The target was a glyoxalase/bleomycin resistance protein/dioxygenase from the Terrabacteria group.

Target sequence: MLRPPIEQQITFIYTRNFTRSTQFYEEILKLTLWLDQGSCRIYQVTQDGYIGICQGNEPKNPLPGQQNNLILTLVTQQVDQWYSYLQQEGINLENPPSFNEKYQIYHFFFRDPDGYLIEIQRFGN

Starting nanobody, numbered sequentially: QVQLQESGGGLVQPGGSLRLSCAASGDVSSILQMGWYRQSPGKQRELVATINSGGRTYHVYSVKGRFTISRENAKNAWYLQMNSLKPEDTGVYYCHAGIQGLRISWGQGTQVTVSS

This is the structural model for those sequences.
């Protein structure tokens, strides 16, 4: 039996503050909402890429993004333009874009409201 | 395929009302959620309101209490009732559908102008 096909993928992440997180993805990253499931909202990142934001459990749980080794990578040729845009929107940008020789990528990072690491990158310099 | 067509836009004075309509055709049974977006001059397209197949609605804060999204299943039609309109509501309003299989469909847009 051949491996059955996979047609699409969604990455779900949890948030401790649904309103703050969904505002970030809707108003700062300006992602298009595909479906509101009540305690989750699913956004289109690209034609074939989707991210879901789900309200997490009680406040006593650890902050979701700070304990994870997850990186949400958004691939674009316009890395410098994204950096400038996020500066304009008041996002904390610890380091400017730079070329990483090891991975041969030009990239920078920032964090969502729950501390999830988001990377803007292109392959090559 | 799902096709969406908006209607009902126009010119209105501040404080006035408009009702936008969105008619869906094609594979309408695949629609999971309908919504309205708007694009003001010089800005990117922004969410206004949504309604899912179960009837649950969401309205962004800036329009809550003034705009109401609704649907008429028998006609495959969705509506945005816009009351107490303000000049900042001016823009092109787009009907939007979340479709099974992680697809999105957009209408062509209808102009709403609130002149003071």
């Amino acid at each position: 039996m051949l491996r059955p096909p996979i047609e699409q993928q969604i990455t779900f992440i949890y948030t401790r503050n649904f309103t703050r997180s969904t505002q970030f993805y809707e108003e700062i990253l300006k992602l298009t909402l595909w479906l509101d499931q009540g305690s989750c909202r699913i956004y289109q990142v690209t034609q074939d890429g989707y991210i879901g934001i789900c309200q997490g459990n009680e406040p006593k749980n650890p902050l979701p993004g700070q304990q994870n080794n997850l990186i949400l990578t958004l691939v674009t040729q316009q890395v410098d333009q994204w950096y400038s845009y996020l500066q304009q929107e008041g996002i904390n940008l610890e380091n400017p874009p730079s070329f990483n020789e090891k991975y041969q990528i030009y990239h920078f990072f920032f964090r969502d409201p729950d501390g999830y690491l988001i990377e803007i990158q292109r392959f090559g310099n | 395929q799902v096709q969406l067509q908006e209607s009902g836009g126009g010119l209105v004075q501040p404080g006035g009302s408009l009702r936008l309509s969105c008619a869906a055709s094609g594979d309408v049974s695949s629609i999971l959620q309908m919504g309205w977006y708007r694009q003001s001059p010089g800005k990117q397209r922004e969410l206004v309101a949504t309604i899912n197949s179960g009837g649950r609605t969401y309205h962004v804060y800036s329009v809550k209490g003034r705009f109401t999204i609704s649907r008429e299943n028998a006609k495959n039609a969705w509506y945005l009732q816009m009351n107490s309109l303000k000049p900042e509501d001016t823009g092109v309003y787009y009907c939007h559908a979340g479709i099974q299989g992680l697809r999105i469909s957009w209408g062509q847009g209808t102009q709403v102008t609130v002149s003071s």

The structures here were modeled rather than measured, so read every effect on binding as a prediction.

The first design combined Gly98Val and Arg103Tyr in the binder's CDR3. Gly98 had only grazed target Trp34, while Arg103 hydrogen-bonded to it through the backbone. The pair was predicted to weaken binding sharply against the starting sequence, our baseline. No reliable pose emerged, though valine may have crowded a spot suited to glycine.

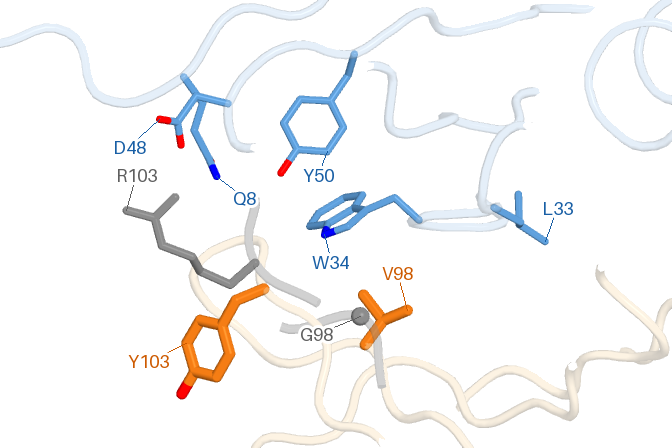
Arg103Tyr and Gly98Val near target Trp34 and Tyr50, with old side chains gray, new ones orange and target residues blue. The close-ups each come from a single predicted structure, whose polar contacts are dashed; the text follows the consensus of the predictions, so the two can differ.

Next came Gly98Ile with Ile99Ser. Like Gly98, Ile99 lay beside target Trp34, to which it made a backbone hydrogen bond. Computed binding went far down. The binder could not be placed with confidence; bulk at 98 was again a suspect, but so was the small polar serine.

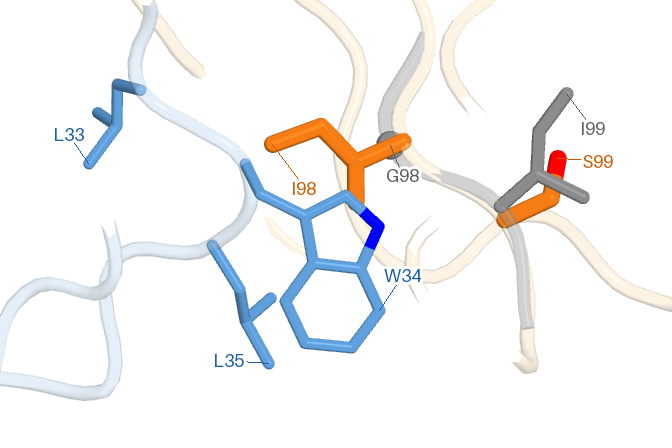
Gly98Ile and Ile99Ser overlaid on the baseline pose, near target Leu33, Trp34 and Leu35.

Leu32Met, in CDR1, was paired with Ile99Thr. Leu32 had rested against Trp34 and Leu35 on a target strand, and Ile99 supplied its backbone bond. These substitutions were predicted to be neutral, and the baseline stayed. Methionine touched the same residues and threonine kept the bond, plausibly because one remained hydrophobic and the other β-branched.

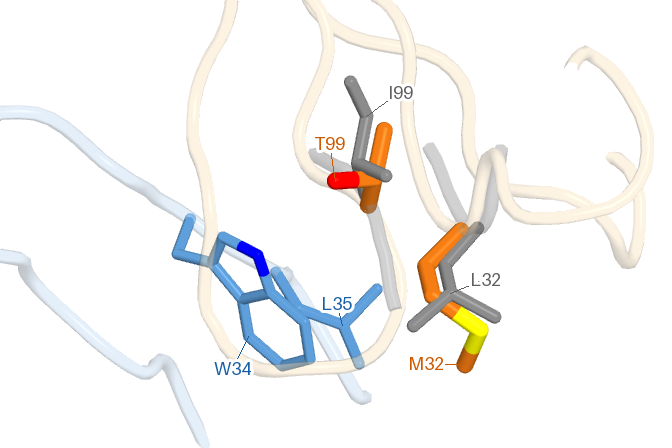
Leu32Met and Ile99Thr beside target Trp34 and Leu35.

Another design joined Tyr58Glu in CDR2 to Leu102Ala in CDR3. Tyr58 had leaned on target Arg41. Leu102 had nestled among target Gln8, Ile10, Trp34 and Tyr50, with a backbone hydrogen bond to Tyr50. The combination was predicted to be deleterious. Its pose was uncertain, but shrinking both side chains probably gave up useful packing.

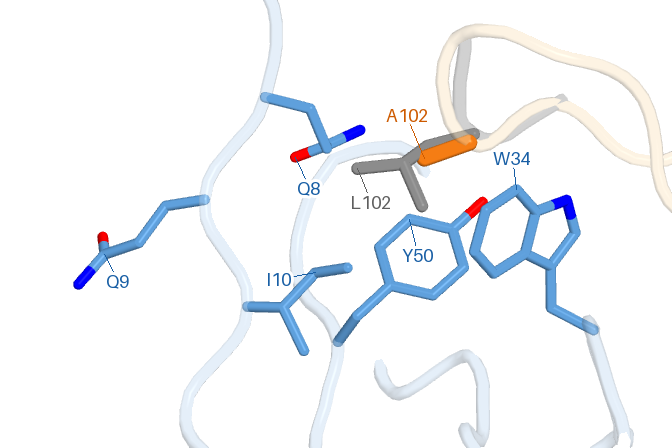
Leu102Ala among target Gln8, Ile10, Trp34 and Tyr50.

Ile99Asp and Arg103Ala replaced two binder residues that both made backbone bonds with target Trp34. Computed binding fell steeply. There was no dependable structure to inspect. Backbone bonds need no particular side chain, so perhaps the shift in charge disturbed the loop presenting them.

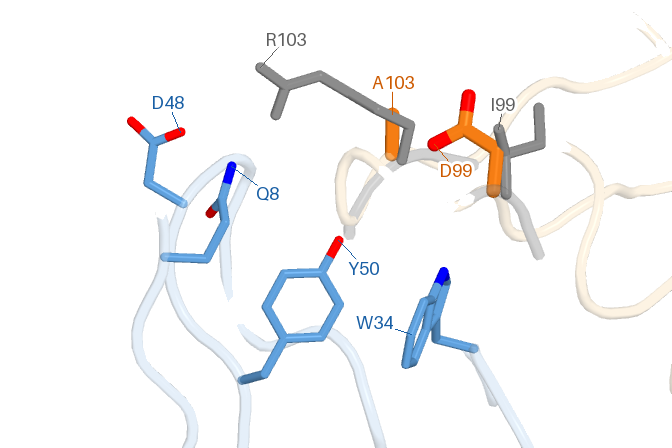
Arg103Ala and Ile99Asp near target Trp34, Asp48 and Tyr50.

In CDR1, Leu32Glu came with Gln33Trp. Leu32 had covered target Trp34 and Leu35, while Gln33 touched Leu35 and hydrogen-bonded to the backbone of target Asp36. This design was predicted to weaken binding greatly. No convincing complex formed. Charge against a hydrophobic patch, or a bulky ring replacing a bonding amide, could each have been responsible.

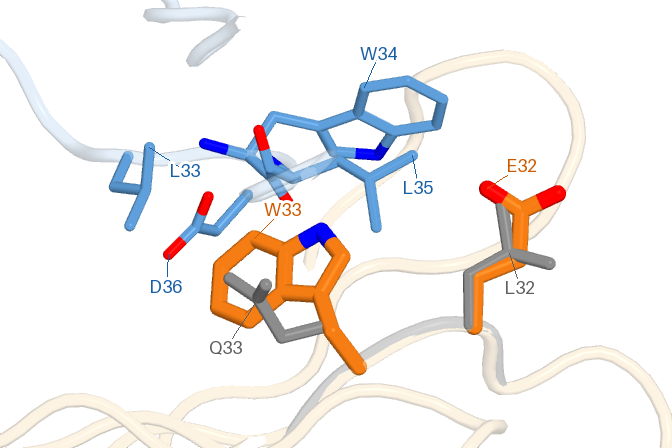
Gln33Trp and Leu32Glu overlaid on the baseline pose, along target Leu33 to Asp36.

Then Arg56Tyr was combined with Ile99Leu. Arg56, in CDR2, had formed a salt bridge with target Asp36 and lain against Gly38; Ile99 had its backbone bond to Trp34. The result was predicted to be strongly deleterious. The pose was unresolved, although tyrosine could not have replaced arginine's charge beside the acidic loop edge.

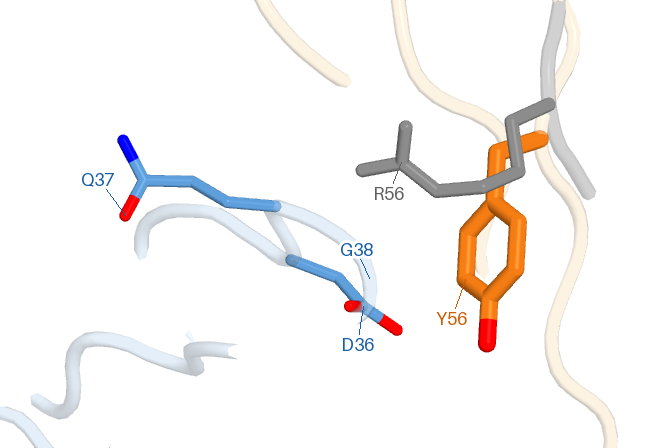
Arg56Tyr near target Asp36, Gln37 and Gly38.

Leu102Met and Ile104Met both changed CDR3. Leu102 had occupied the pocket of target Gln8, Ile10, Trp34 and Tyr50, and Ile104 had contacted target Thr32, Trp34 and Gln44. Together they were predicted to strengthen binding, and this design became the baseline. Both methionines kept those contacts, while binder His96 lost its hydrogen bond to the target Leu33 backbone. Flexible, unbranched chains may have fitted better around Trp34, but the contacts alone did not explain the gain.

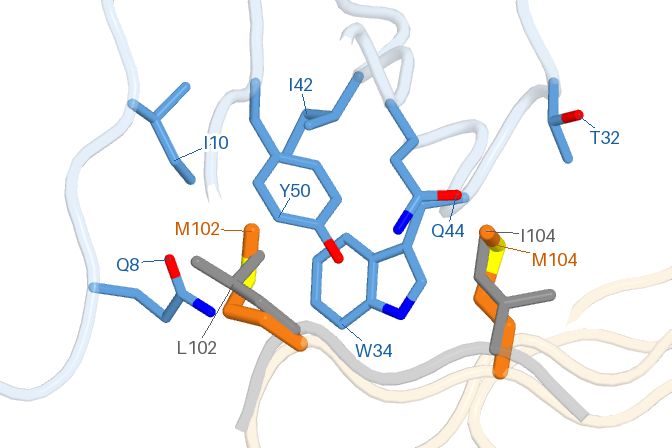
Leu102Met and Ile104Met with target Ile10, Thr32, Trp34, Gln44 and Tyr50.

On that background came Leu32Arg and Tyr58Phe. Leu32 now touched only target Trp34, and Tyr58 still rested on Arg41. Computed binding dropped a long way. The model settled on no trustworthy pose. As with glutamate, a charge at 32 may have suited the hydrophobic surface poorly, though losing the hydroxyl at 58 could also have mattered.

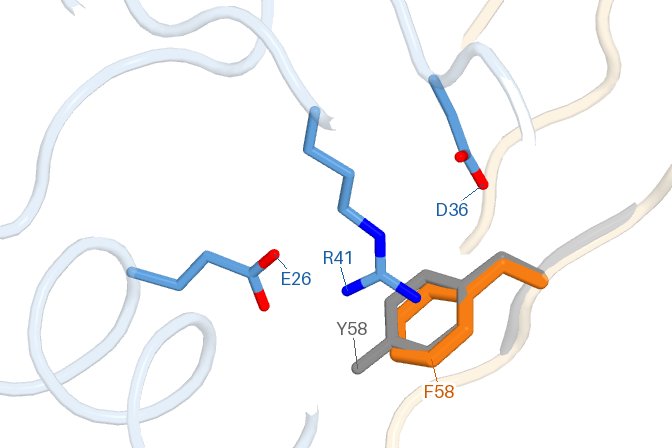
Tyr58Phe overlaid on the baseline pose, near target Glu26, Asp36 and Arg41.

Asn52Arg and Tyr58Trp enlarged two CDR2 residues. Asn52 had hydrogen-bonded to the backbone of target Asp36, and Tyr58 lay against Arg41. The substitutions were predicted to weaken binding. Arg52 pressed against Asp36 and bonded to the target Gln37 backbone instead, while Trp58 stayed on Arg41. Binder Gln33 gained contact with Asp36, but Arg56 left target Gly38, suggesting that the extra bulk displaced the loop.

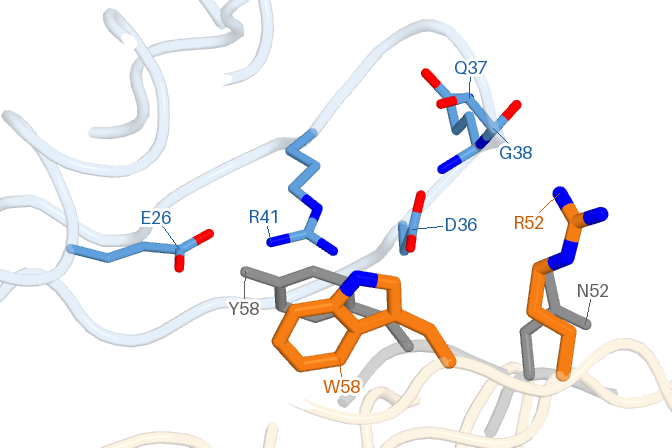
Tyr58Trp and Asn52Arg near target Glu26, Asp36, Gln37 and Arg41.

Tyr58His was then tried with Ile99Leu, at the binder residues touching target Arg41 and Trp34, respectively. Computed binding went up, and both substitutions entered the baseline. His58 contacted and hydrogen-bonded to both Arg41 and Glu26, on a target helix. Leu99 kept the backbone bond, and binder Gln33 gained one to the target Leu33 backbone. Histidine can both donate and accept hydrogen bonds, which likely suited these opposite charges, though its share was not isolated. Leucine's presence here also pointed to Arg56Tyr as the earlier problem.

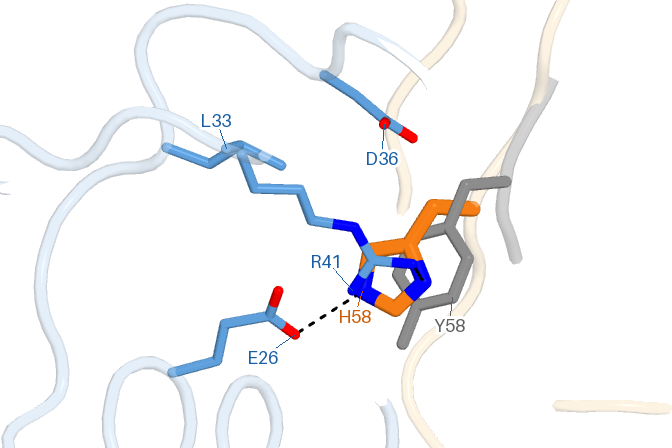
Tyr58His with target Glu26 and Arg41.

Asn52Asp and Met102Lys followed. Asn52 had bonded to the target Asp36 backbone, and Met102 had filled the pocket beside Ile10 and Trp34. The design was predicted to be highly deleterious. Without a credible pose, I could only infer that an acid near Asp36, or a charge in a largely hydrophobic pocket, was costly.

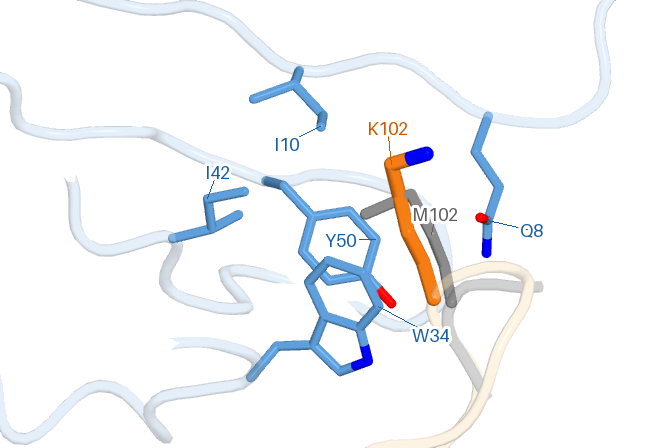
Met102Lys among target Gln8, Ile10, Trp34 and Tyr50.

Gly98Met and Met102Phe altered the binder's glancing contact with target Trp34 and the residue in the adjoining pocket. This pair was predicted to weaken binding severely. No firm placement was found. Any side chain at 98 may have been too much, or the rigid phenyl ring may have fitted the pocket badly.

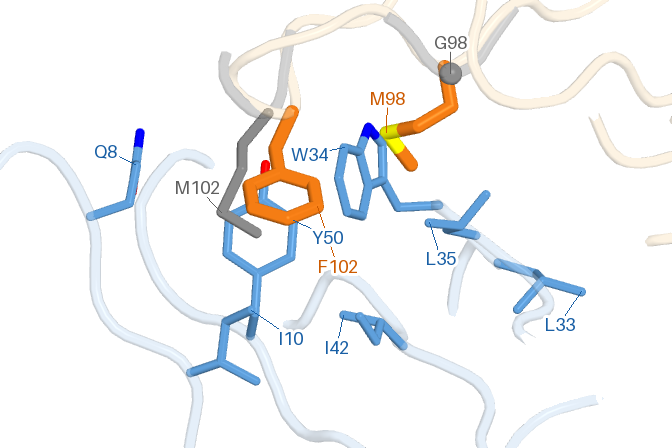
Met102Phe and Gly98Met overlaid on the baseline pose, near target Ile10, Trp34 and Tyr50.

Arg56Gly was paired with Leu99Phe. Arg56 by now simply lay against target Gly38, and Leu99 held the backbone bond to Trp34. Computed binding went down markedly. Gly56 made no lasting contact, and Phe99 only brushed Trp34, without the bond. Contacts weakened in two loops at once, which probably explained the drop.

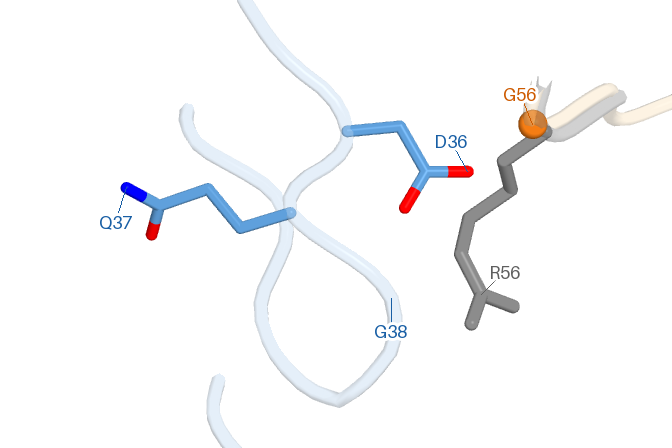
Arg56Gly beside target Asp36, Gln37 and Gly38.

Leu32Ile came with Thr50Leu in CDR2. Leu32 had sat on target Trp34, and Thr50 had lightly touched target Leu33. Their effect was predicted to be strongly deleterious. No clear pose was available to explain it, though isoleucine's branching or leucine's greater size may have crowded the target strand.

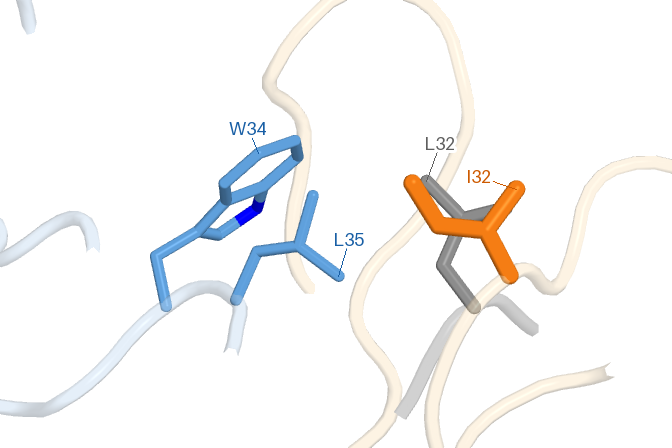
Leu32Ile beside target Trp34 and Leu35.

His58Lys and Met102Leu changed the binder's link between target Glu26 and Arg41, and restored the original pocket residue. Computed binding declined heavily. Leu102 kept the pocket contacts, but Lys58 put a positive charge near Arg41 and lost both hydrogen bonds. Binder Gln33 lost bonds to the target Leu33 and Trp34 backbones, and framework Leu47 came off Glu26. Repulsion seemed the likeliest cause, although reverting the methionine may have contributed.

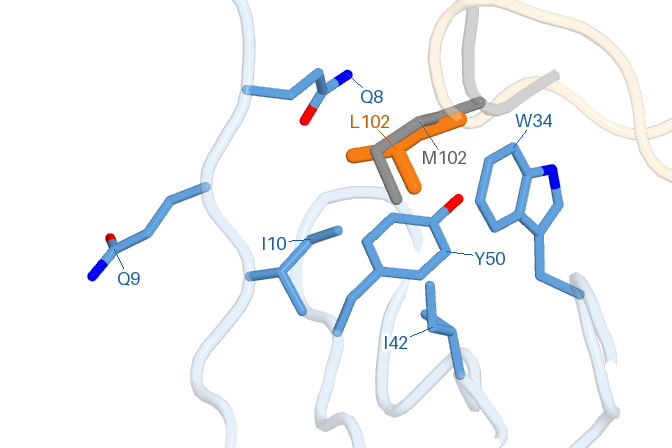
Met102Leu among target Gln8, Ile10, Trp34 and Tyr50.

Leu32Phe and Met104His replaced two binder residues that touched target Trp34, with Met104 also reaching Thr32 and Gln44. The design was predicted to be beneficial and became the baseline. Phe32 covered both Trp34 and Leu35. His104 gave up Thr32 but stayed against Trp34 and Gln44, adding hydrogen bonds to Gln44 and Tyr50. Broader hydrophobic cover and new polar bonds could both have helped.

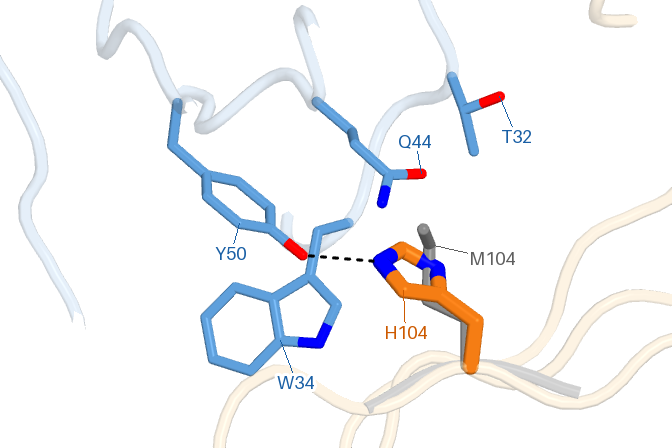
Met104His with target Thr32, Trp34, Gln44 and Tyr50.

That design was the best overall, carrying Leu32Phe, Tyr58His, Ile99Leu, Leu102Met and Ile104His. It was predicted to bind far more strongly than the start, with moderate confidence in the modeled interface.

Final sequence: QVQLQESGGGLVQPGGSLRLSCAASGDVSSIFQMGWYRQSPGKQRELVATINSGGRTHHVYSVKGRFTISRENAKNAWYLQMNSLKPEDTGVYYCHAGLQGMRHSWGQGTQVTVSS

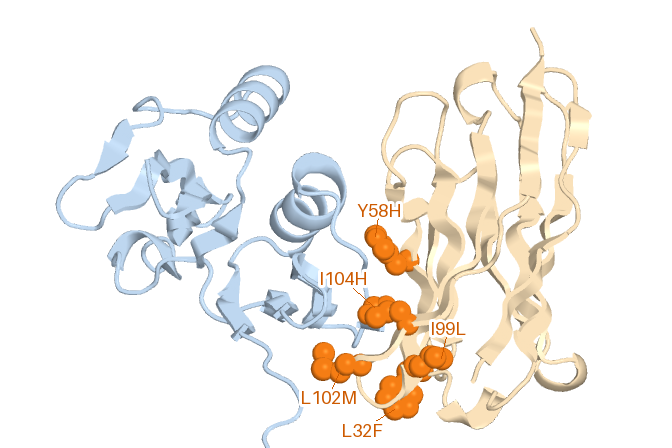
The final complex, with the target pale blue, the binder pale orange and side chains that differ from the start as orange spheres.

So what did this target want? The predictions favored a binder that gripped the target stretch from Thr32 to Asp36, centered on Trp34. Binder Gln33, Tyr37 and Asn52 bonded to its backbone, while positions 99 and 103 reached Trp34 through their own backbones. The framework added Trp106 against target Thr32 and a salt bridge from Glu46 to target Lys30.

Around that core, the predictions favored a hydrophobic side chain such as phenylalanine at binder position 32, a medium-sized uncharged one at 99, and a flexible methionine in the pocket at 102. Histidine suited both polar edges, at 58 between target Glu26 and Arg41, and at 104 beside target Gln44 and Tyr50. The models also favored keeping Gly98, Asn52, Arg56 and Arg103, and avoiding charge at 32 or 102, lysine near target Arg41, and extra bulk in CDR2. Because substitutions always came in pairs, each of these preferences remained an inference.